Client: The target is bacterial L-rhamnose mutarotase.

Target sequence: MLRKAFVMQVYPDCHETYQQRHSPVWPELEQTLKAHGAHHYSIYLDEQRSLLFACVEIESEERWEAIAQTEICQRWWASMRELMPSNADNSPVSQPLKPVFYLE

Starting minibinder: GEEDKEEIKKKFKKLKEMAEKYSEEEENKYLAEIVENFIREMKKNKKVLEDPELFSKRFESFLSFIELGPGKEFGI

The predicted pose of the binder on its target:
């Protein structure tokens, strides 16, 4: 398993909506994430800075990257673009974090 | 008021200048696209354009975030 962590931002007026949209995420998106080998996907909000800290375990980089090509992921990103800074392809702007400690 | 509209104009101008600067280097063109997207989303949102305090909050929050030097991941 590979572990990834990254930071995104949600607009400061969209915290509640962001949370509501993940309570739960669309069932087809959940199924697609799992089918592509994503596990233990969690997101935490720093409300004062409007930063989202995400962690996920993935089975492979290739399968993880393939999620972006799915219709369900593209629809999800399009629905979320109004809540958060986004790239031209609607994916959330994100910054990878360097791993510094892990305990099983 | 008119002062509020002028401040919003100045902030849009700053964002456009940031995008232009990023576009000068190939390695930073993705940052230029991010800034241009933010400008488009702000201009599409009448509630934000009519609320100077909300505009300022989104503007300052975004600037703070972009200074972190974002890369690429496939978040949700």
């Amino acid at each position: 398993m590979l572990r990834k962590a990254f930071v995104m931002q949600v607009y400061p007026d969209c915290h509640e909506t962001y949370q509501q949209r993940h309570s739960p995420v669309w069932p087809e998106l959940e199924q697609t994430l799992k089918a592509h080998g994503a596990h233990h996907y969690s997101i935490y909000l720093d409300e004062q800075r409007s930063l989202l800290f995400a962690c996920v375990e993935i089975e492979s980089e290739e399968r993880w990257e393939a999620i972006a090509q799915t219709e369900i992921c593209q629809r999800w990103w399009a629905s979320m673009r109004e809540l958060m800074p986004s790239n031209a392809d609607n994916s959330p702007v994100s910054q990878p974090l360097k791993p510094v400690f892990y305990l099983e | 008021g008119e002062e509020d509209k002028e401040e919003i104009k100045k902030k849009f101008k700053k964002l456009k200048e940031m995008a232009e600067k990023y576009s000068e280097e190939e390695e930073n063109k993705y940052l230029a696209e991010i800034v241009e997207n933010f400008i488009r989303e702000m201009k599409k949102n009448k509630k934000v354009l009519e609320d100077p305090e909300l505009f300022s909050k989104r503007f300052e929050s975004f600037l703070s975030f972009i200074e972190l030097g974002p890369g690429k991941e496939f978040g949700i």

Consultant: Nothing here is measured: the structures and the effects on binding are all computed predictions.

Client: What does R58Q, in the binder's fourth helix, do?

Consultant: It sharply reduces predicted binding. R58 lies against target Y11 and P12 and forms a salt bridge with D13, whereas the glutamine variant cannot be placed reliably. Losing the charge pair is a likely cause. The starting design remains the template, the best so far, on which each variant is built.

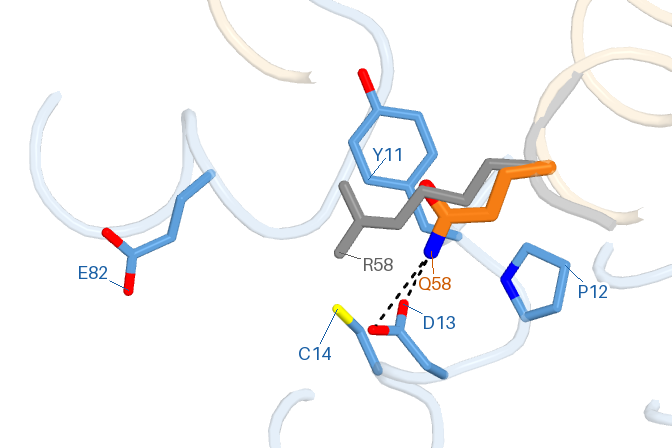
R58Q near target Y11, P12 and D13, with the old side chain gray, the new one orange and target residues blue. Only one of the repeated predictions is pictured each time, with dashes for its possible hydrogen bonds; the discussion ignores those that don't recur across predictions.

Client: And K57S with L68R, in the same helix?

Consultant: That variant ranks lower. Serine keeps little of K57's contact with target P12, while arginine rests against target Q95, which L68 only grazes. Q95 also trades a hydrogen bond to the binder's G71 backbone for one to F65. Either substitution could be responsible, and neither is kept.

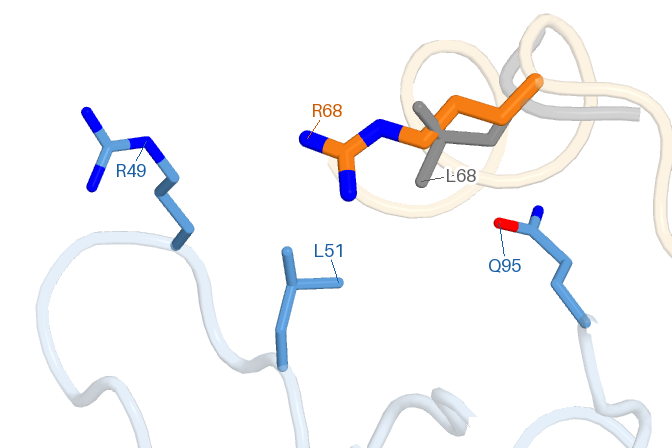
L68R beside target R49, L51 and Q95.

Client: What about reversing a charge in helix 2 with E41R?

Consultant: Predicted binding improves, and this becomes the template. E41 forms a salt bridge with target R81. Arginine lies along R81 despite their like charges, pairs with target E82 and hydrogen-bonds to N90, while binder M42 gains contact with target Y11. The longer side chain's new partners appear to outweigh the repulsion.

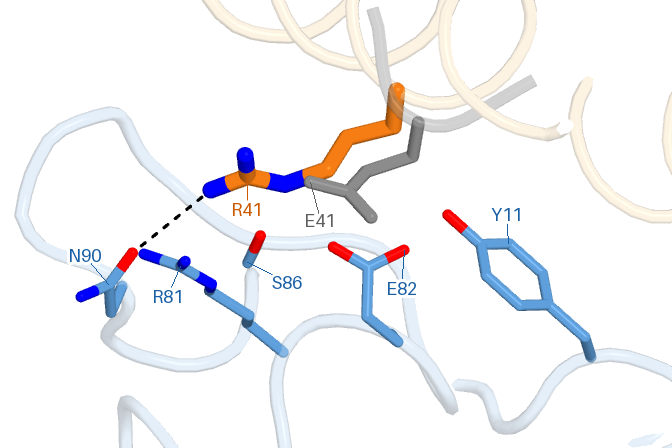
E41R among target R81, E82, S86 and N90.

Client: How does F62L in helix 4 fare?

Consultant: It ranks far lower. Leucine still touches target P85, as phenylalanine does, but binder F65 loses its own contact with that proline. Aromatic rings stack well on proline, so F62 may both cover P85 and support its neighbor.

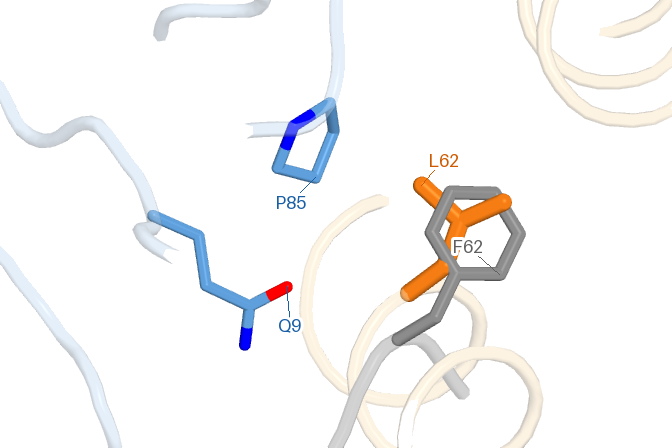
F62L next to target Q9 and P85.

Client: And F38M in helix 2?

Consultant: Predicted binding is reduced. Both side chains meet target Y11, but with methionine, binder M42 loses that tyrosine, and a hydrogen bond to target S86 passes from binder N37 to R41. A rigid ring probably organizes this patch better than a flexible chain.

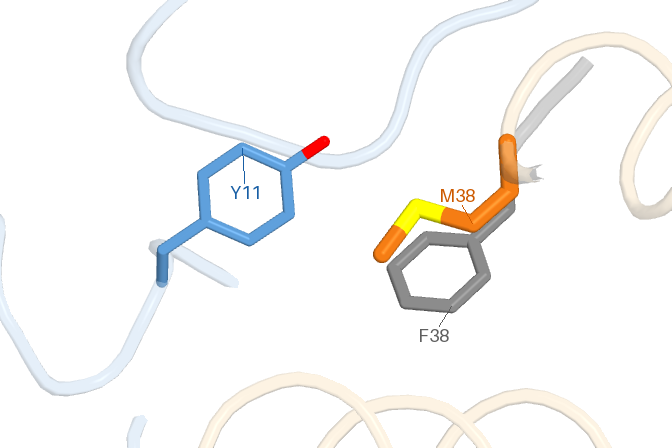
F38M with target Y11.

Client: Suppose I34V in helix 2 comes with I76F at the end of the C-terminal loop?

Consultant: The pair ranks higher, and both join the template. Valine keeps isoleucine's contact with target V93. I76 has no stable partner in the preceding template, but phenylalanine settles into a target pocket lined by L33, Y41, W64, I67, C73, W76 and W77, its backbone hydrogen-bonding to Y18, H22 and Y41. Binder Y30 also picks up target N87. Filling that hydrophobic pocket is an appealing explanation, though neither substitution appears alone.

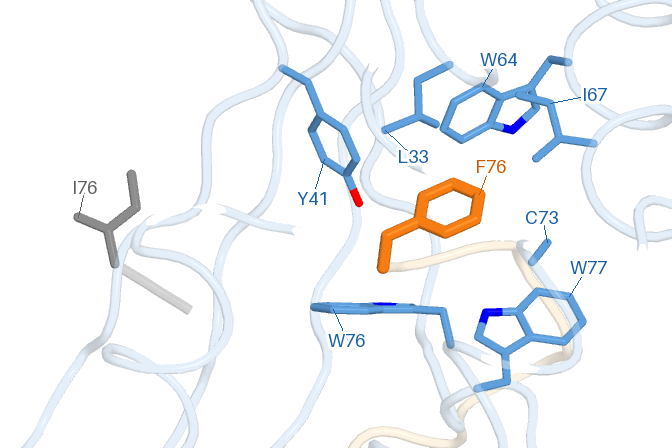
I76F amid target Y41, W64, W76 and W77, with the old binder laid onto the new pose.

Client: What happens with V34T plus L54M in helix 4?

Consultant: Together they reduce predicted binding. Position 34 still meets target V93 and position 54 still meets target D13, so the contacts don't explain it. Threonine's hydroxyl may be a poor match for nonpolar V93.

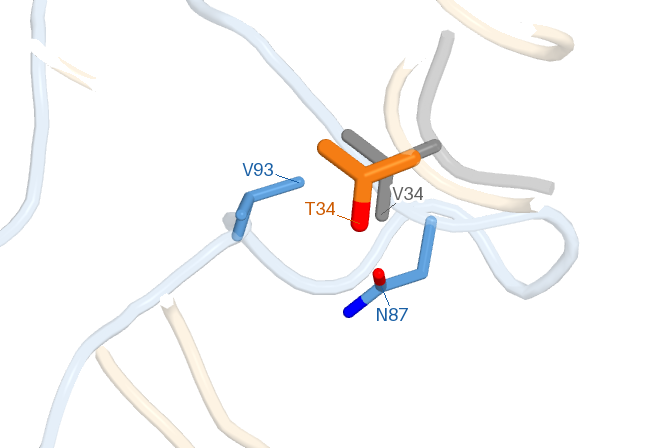
V34T near target N87 and V93.

Client: And F38V with R41N, both in helix 2?

Consultant: This variant falls far below the template. Valine touches target P85 instead of Y11, and binder M42 loses Y11 too. Asparagine stays against target R81 but lacks arginine's hydrogen bonds to S86 and N90. Both side chains seem too short for the old partners, though their effects can't be separated.

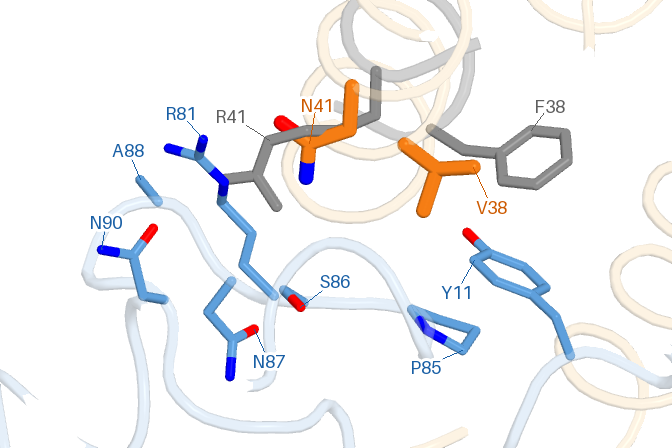
R41N and F38V with target Y11, R81, P85, S86 and N90.

Client: What does S61Y do in helix 4?

Consultant: Predicted binding is essentially unchanged, so serine stays. Tyrosine keeps the backbone hydrogen bond to target Q9 and the contact with P12. It gives up serine's side-chain bond to Q9, but reaches target R49 and S50 and bonds to the Q48 backbone. Gains and losses may cancel.

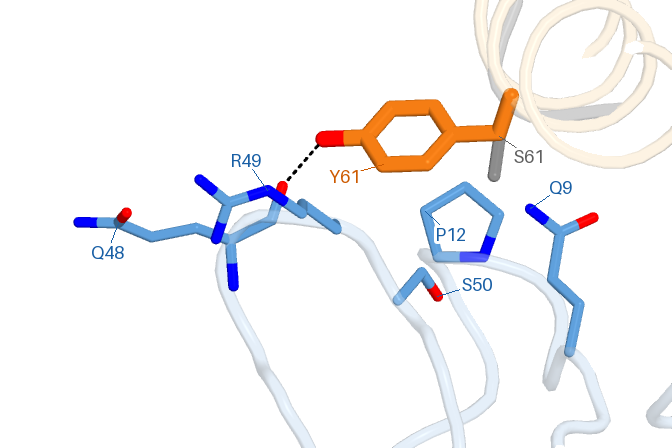
S61Y alongside target Q9, P12, Q48, R49 and S50.

Client: How about F74P in the C-terminal loop?

Consultant: It improves predicted binding and is carried forward. Phenylalanine lies against target E65, A68 and W77, whereas proline sits on S91. The backbone of binder G75 leaves target W77 to hydrogen-bond with P92 and S94, and binder L68 gains target L51. Proline restricts the backbone, plausibly favoring a loop shape that fits this stretch of the target.

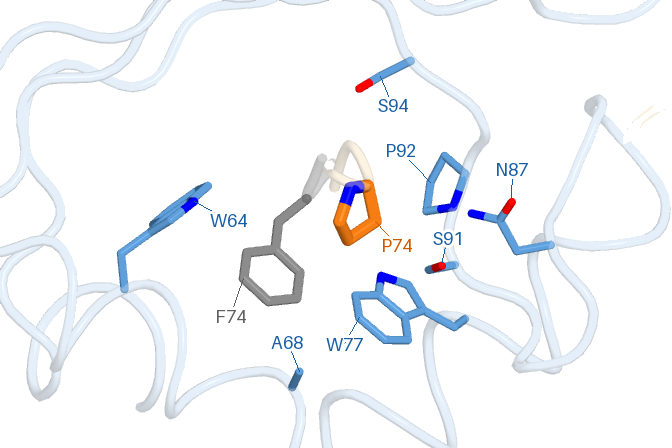
F74P near target A68, W77, S91, P92 and S94.

Client: And M42F in helix 2 together with F76L?

Consultant: Predicted binding drops steeply. Position 42 contacts target Y11 either way. Leucine keeps only target Y41 among F76's packing partners, adding a backbone bond to target W76, and binder P74 and G75 lose their hold on target S91, P92 and S94. An underfilled pocket may unsettle the loop, though M42F could contribute.

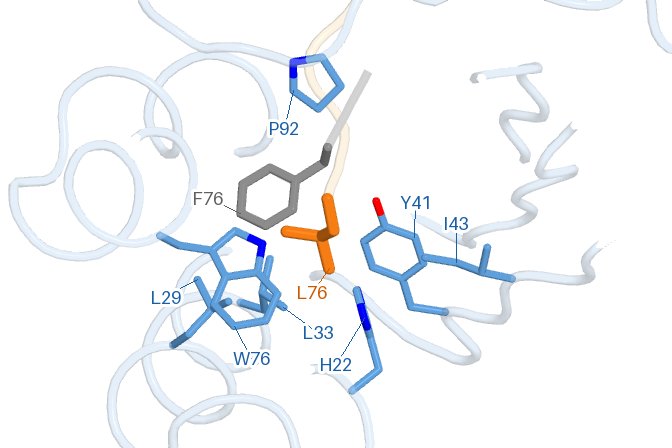
F76L among target L29, L33, Y41 and W76.

Client: What of two loop substitutions, G69P and F76Y?

Consultant: They rank much lower. G69 only brushes target Q95, and proline finds no lasting partner. Nor does tyrosine, which forfeits F76's pocket contacts, while binder Y30 and N37 lose their bonds to target N87. Proline may misdirect the loop, the hydroxyl may resist burial, or both.

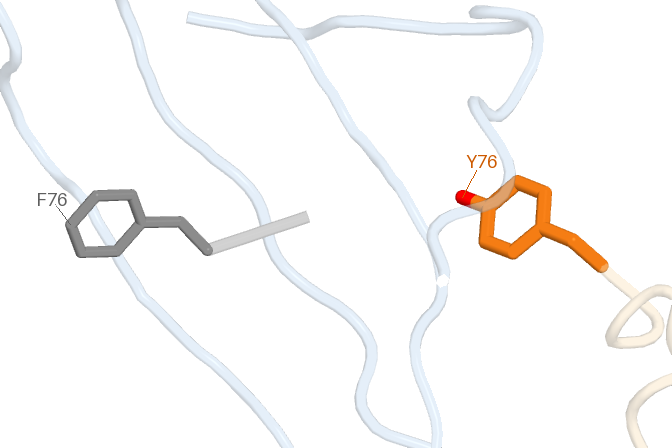
F76Y, with the old binder laid onto the new pose and no target residue drawn.

Client: And if F76Y is paired with E73K, also in the loop?

Consultant: Predicted binding is reduced. Lysine loses E73's salt bridge to target K4 and its backbone bond to S94. Tyrosine here touches target W64, A68 and W77, but misses L29, L33, Y41, I67 and C73. Both tyrosine variants fit a pocket that prefers phenylalanine, but neither isolates that substitution.

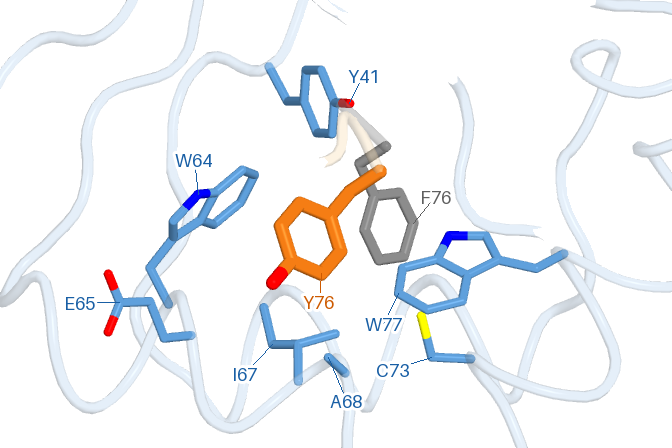
F76Y beside target Y41, W64, A68 and W77.

Client: Back in helix 4, what does F62N give?

Consultant: A far lower rank. F62 rests on target P85, but with asparagine no dependable pose emerges. Since leucine also fares poorly, this position probably needs the large ring, and hydrophobicity alone is insufficient.

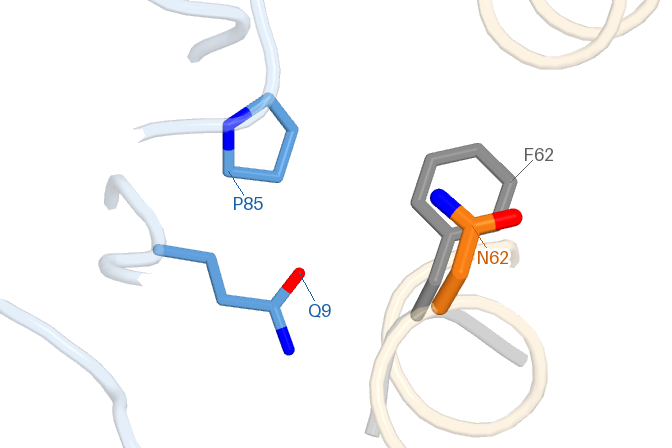
F62N with target Q9 and P85.

Client: How does E73D compare with the template?

Consultant: Predicted binding is greatly reduced. Aspartate keeps the charge and the backbone bond to target S94, but loses the salt bridge to K4. Binder F76 also loses target L29 and L33. One methylene shorter, the acid apparently cannot reach K4, which may shift the loop's end in its pocket.

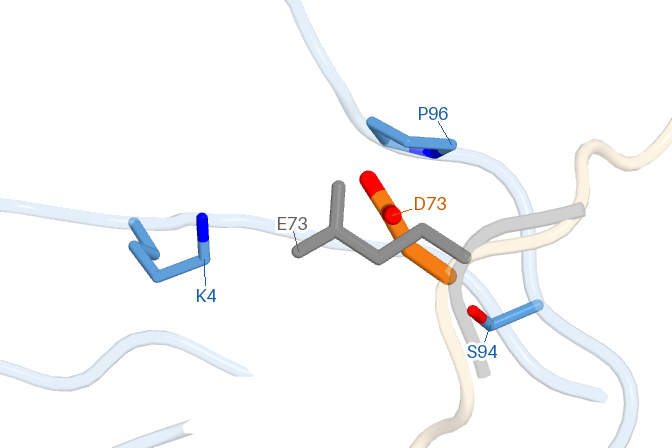
E73D near target K4, S94 and P96.

Client: And K57M with L68Q in helix 4?

Consultant: That pair ranks far lower. Methionine sits more closely against target P12 than lysine does, but glutamine loses L68's contact with target L51. Binder R41 also loses its hydrogen bonds to target S86, N87 and N90, though binder N37 gains one to S86. Removing a hydrophobic contact may shift the binder, but either substitution could be at fault.

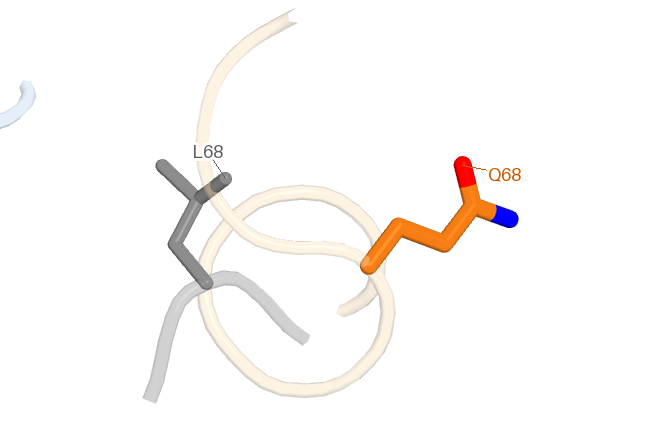
L68Q, with the old binder laid onto the new pose and no target residue drawn.

Client: Which design is best overall?

Consultant: The template carrying I34V, E41R, F74P and I76F. It ranks far above the start, and its interface is predicted with confidence.

Final sequence: GEEDKEEIKKKFKKLKEMAEKYSEEEENKYLAEVVENFIRRMKKNKKVLEDPELFSKRFESFLSFIELGPGKEPGF

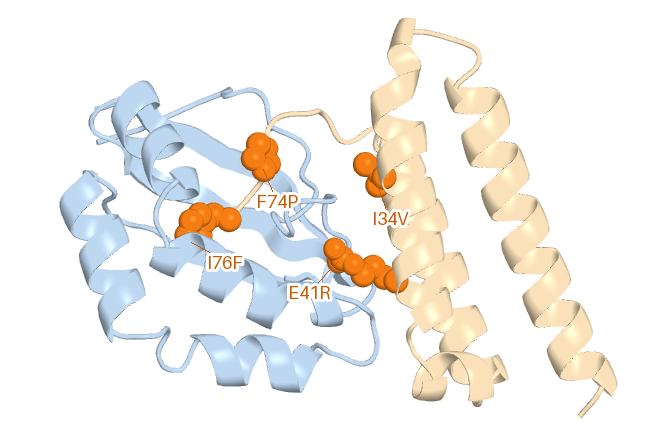
The final complex, with the target pale blue, the binder pale orange and side chains that differ from the start as orange spheres.

Client: So what does this target want from a binder?

Consultant: The predictions favor two helices against its surface and a loop reaching into its hydrophobic pocket. In helix 2, that means an aromatic F38 beside M42 on target Y11, a nonpolar residue at 34 on target V93, and a long hydrogen-bond donor, R41, reaching target S86, N87 and N90. In helix 4, they favor a positive R58 opposite target D13 and the rings of F62 and F65 on target P85, perhaps helped by L68 on target L51. Binder position 61 accepts serine or tyrosine.

In the loop, they favor glutamate at 73 to reach target K4, proline at 74 with backbone bonds from G75, and phenylalanine at 76 in the pocket. The clearest things to avoid are removing the charge at 58, shortening the acid at 73 and giving up the rings at 38 or 62. Leucine or tyrosine at 76 and polar residues at 34 or 68 also look unfavorable, though that evidence comes only from paired substitutions.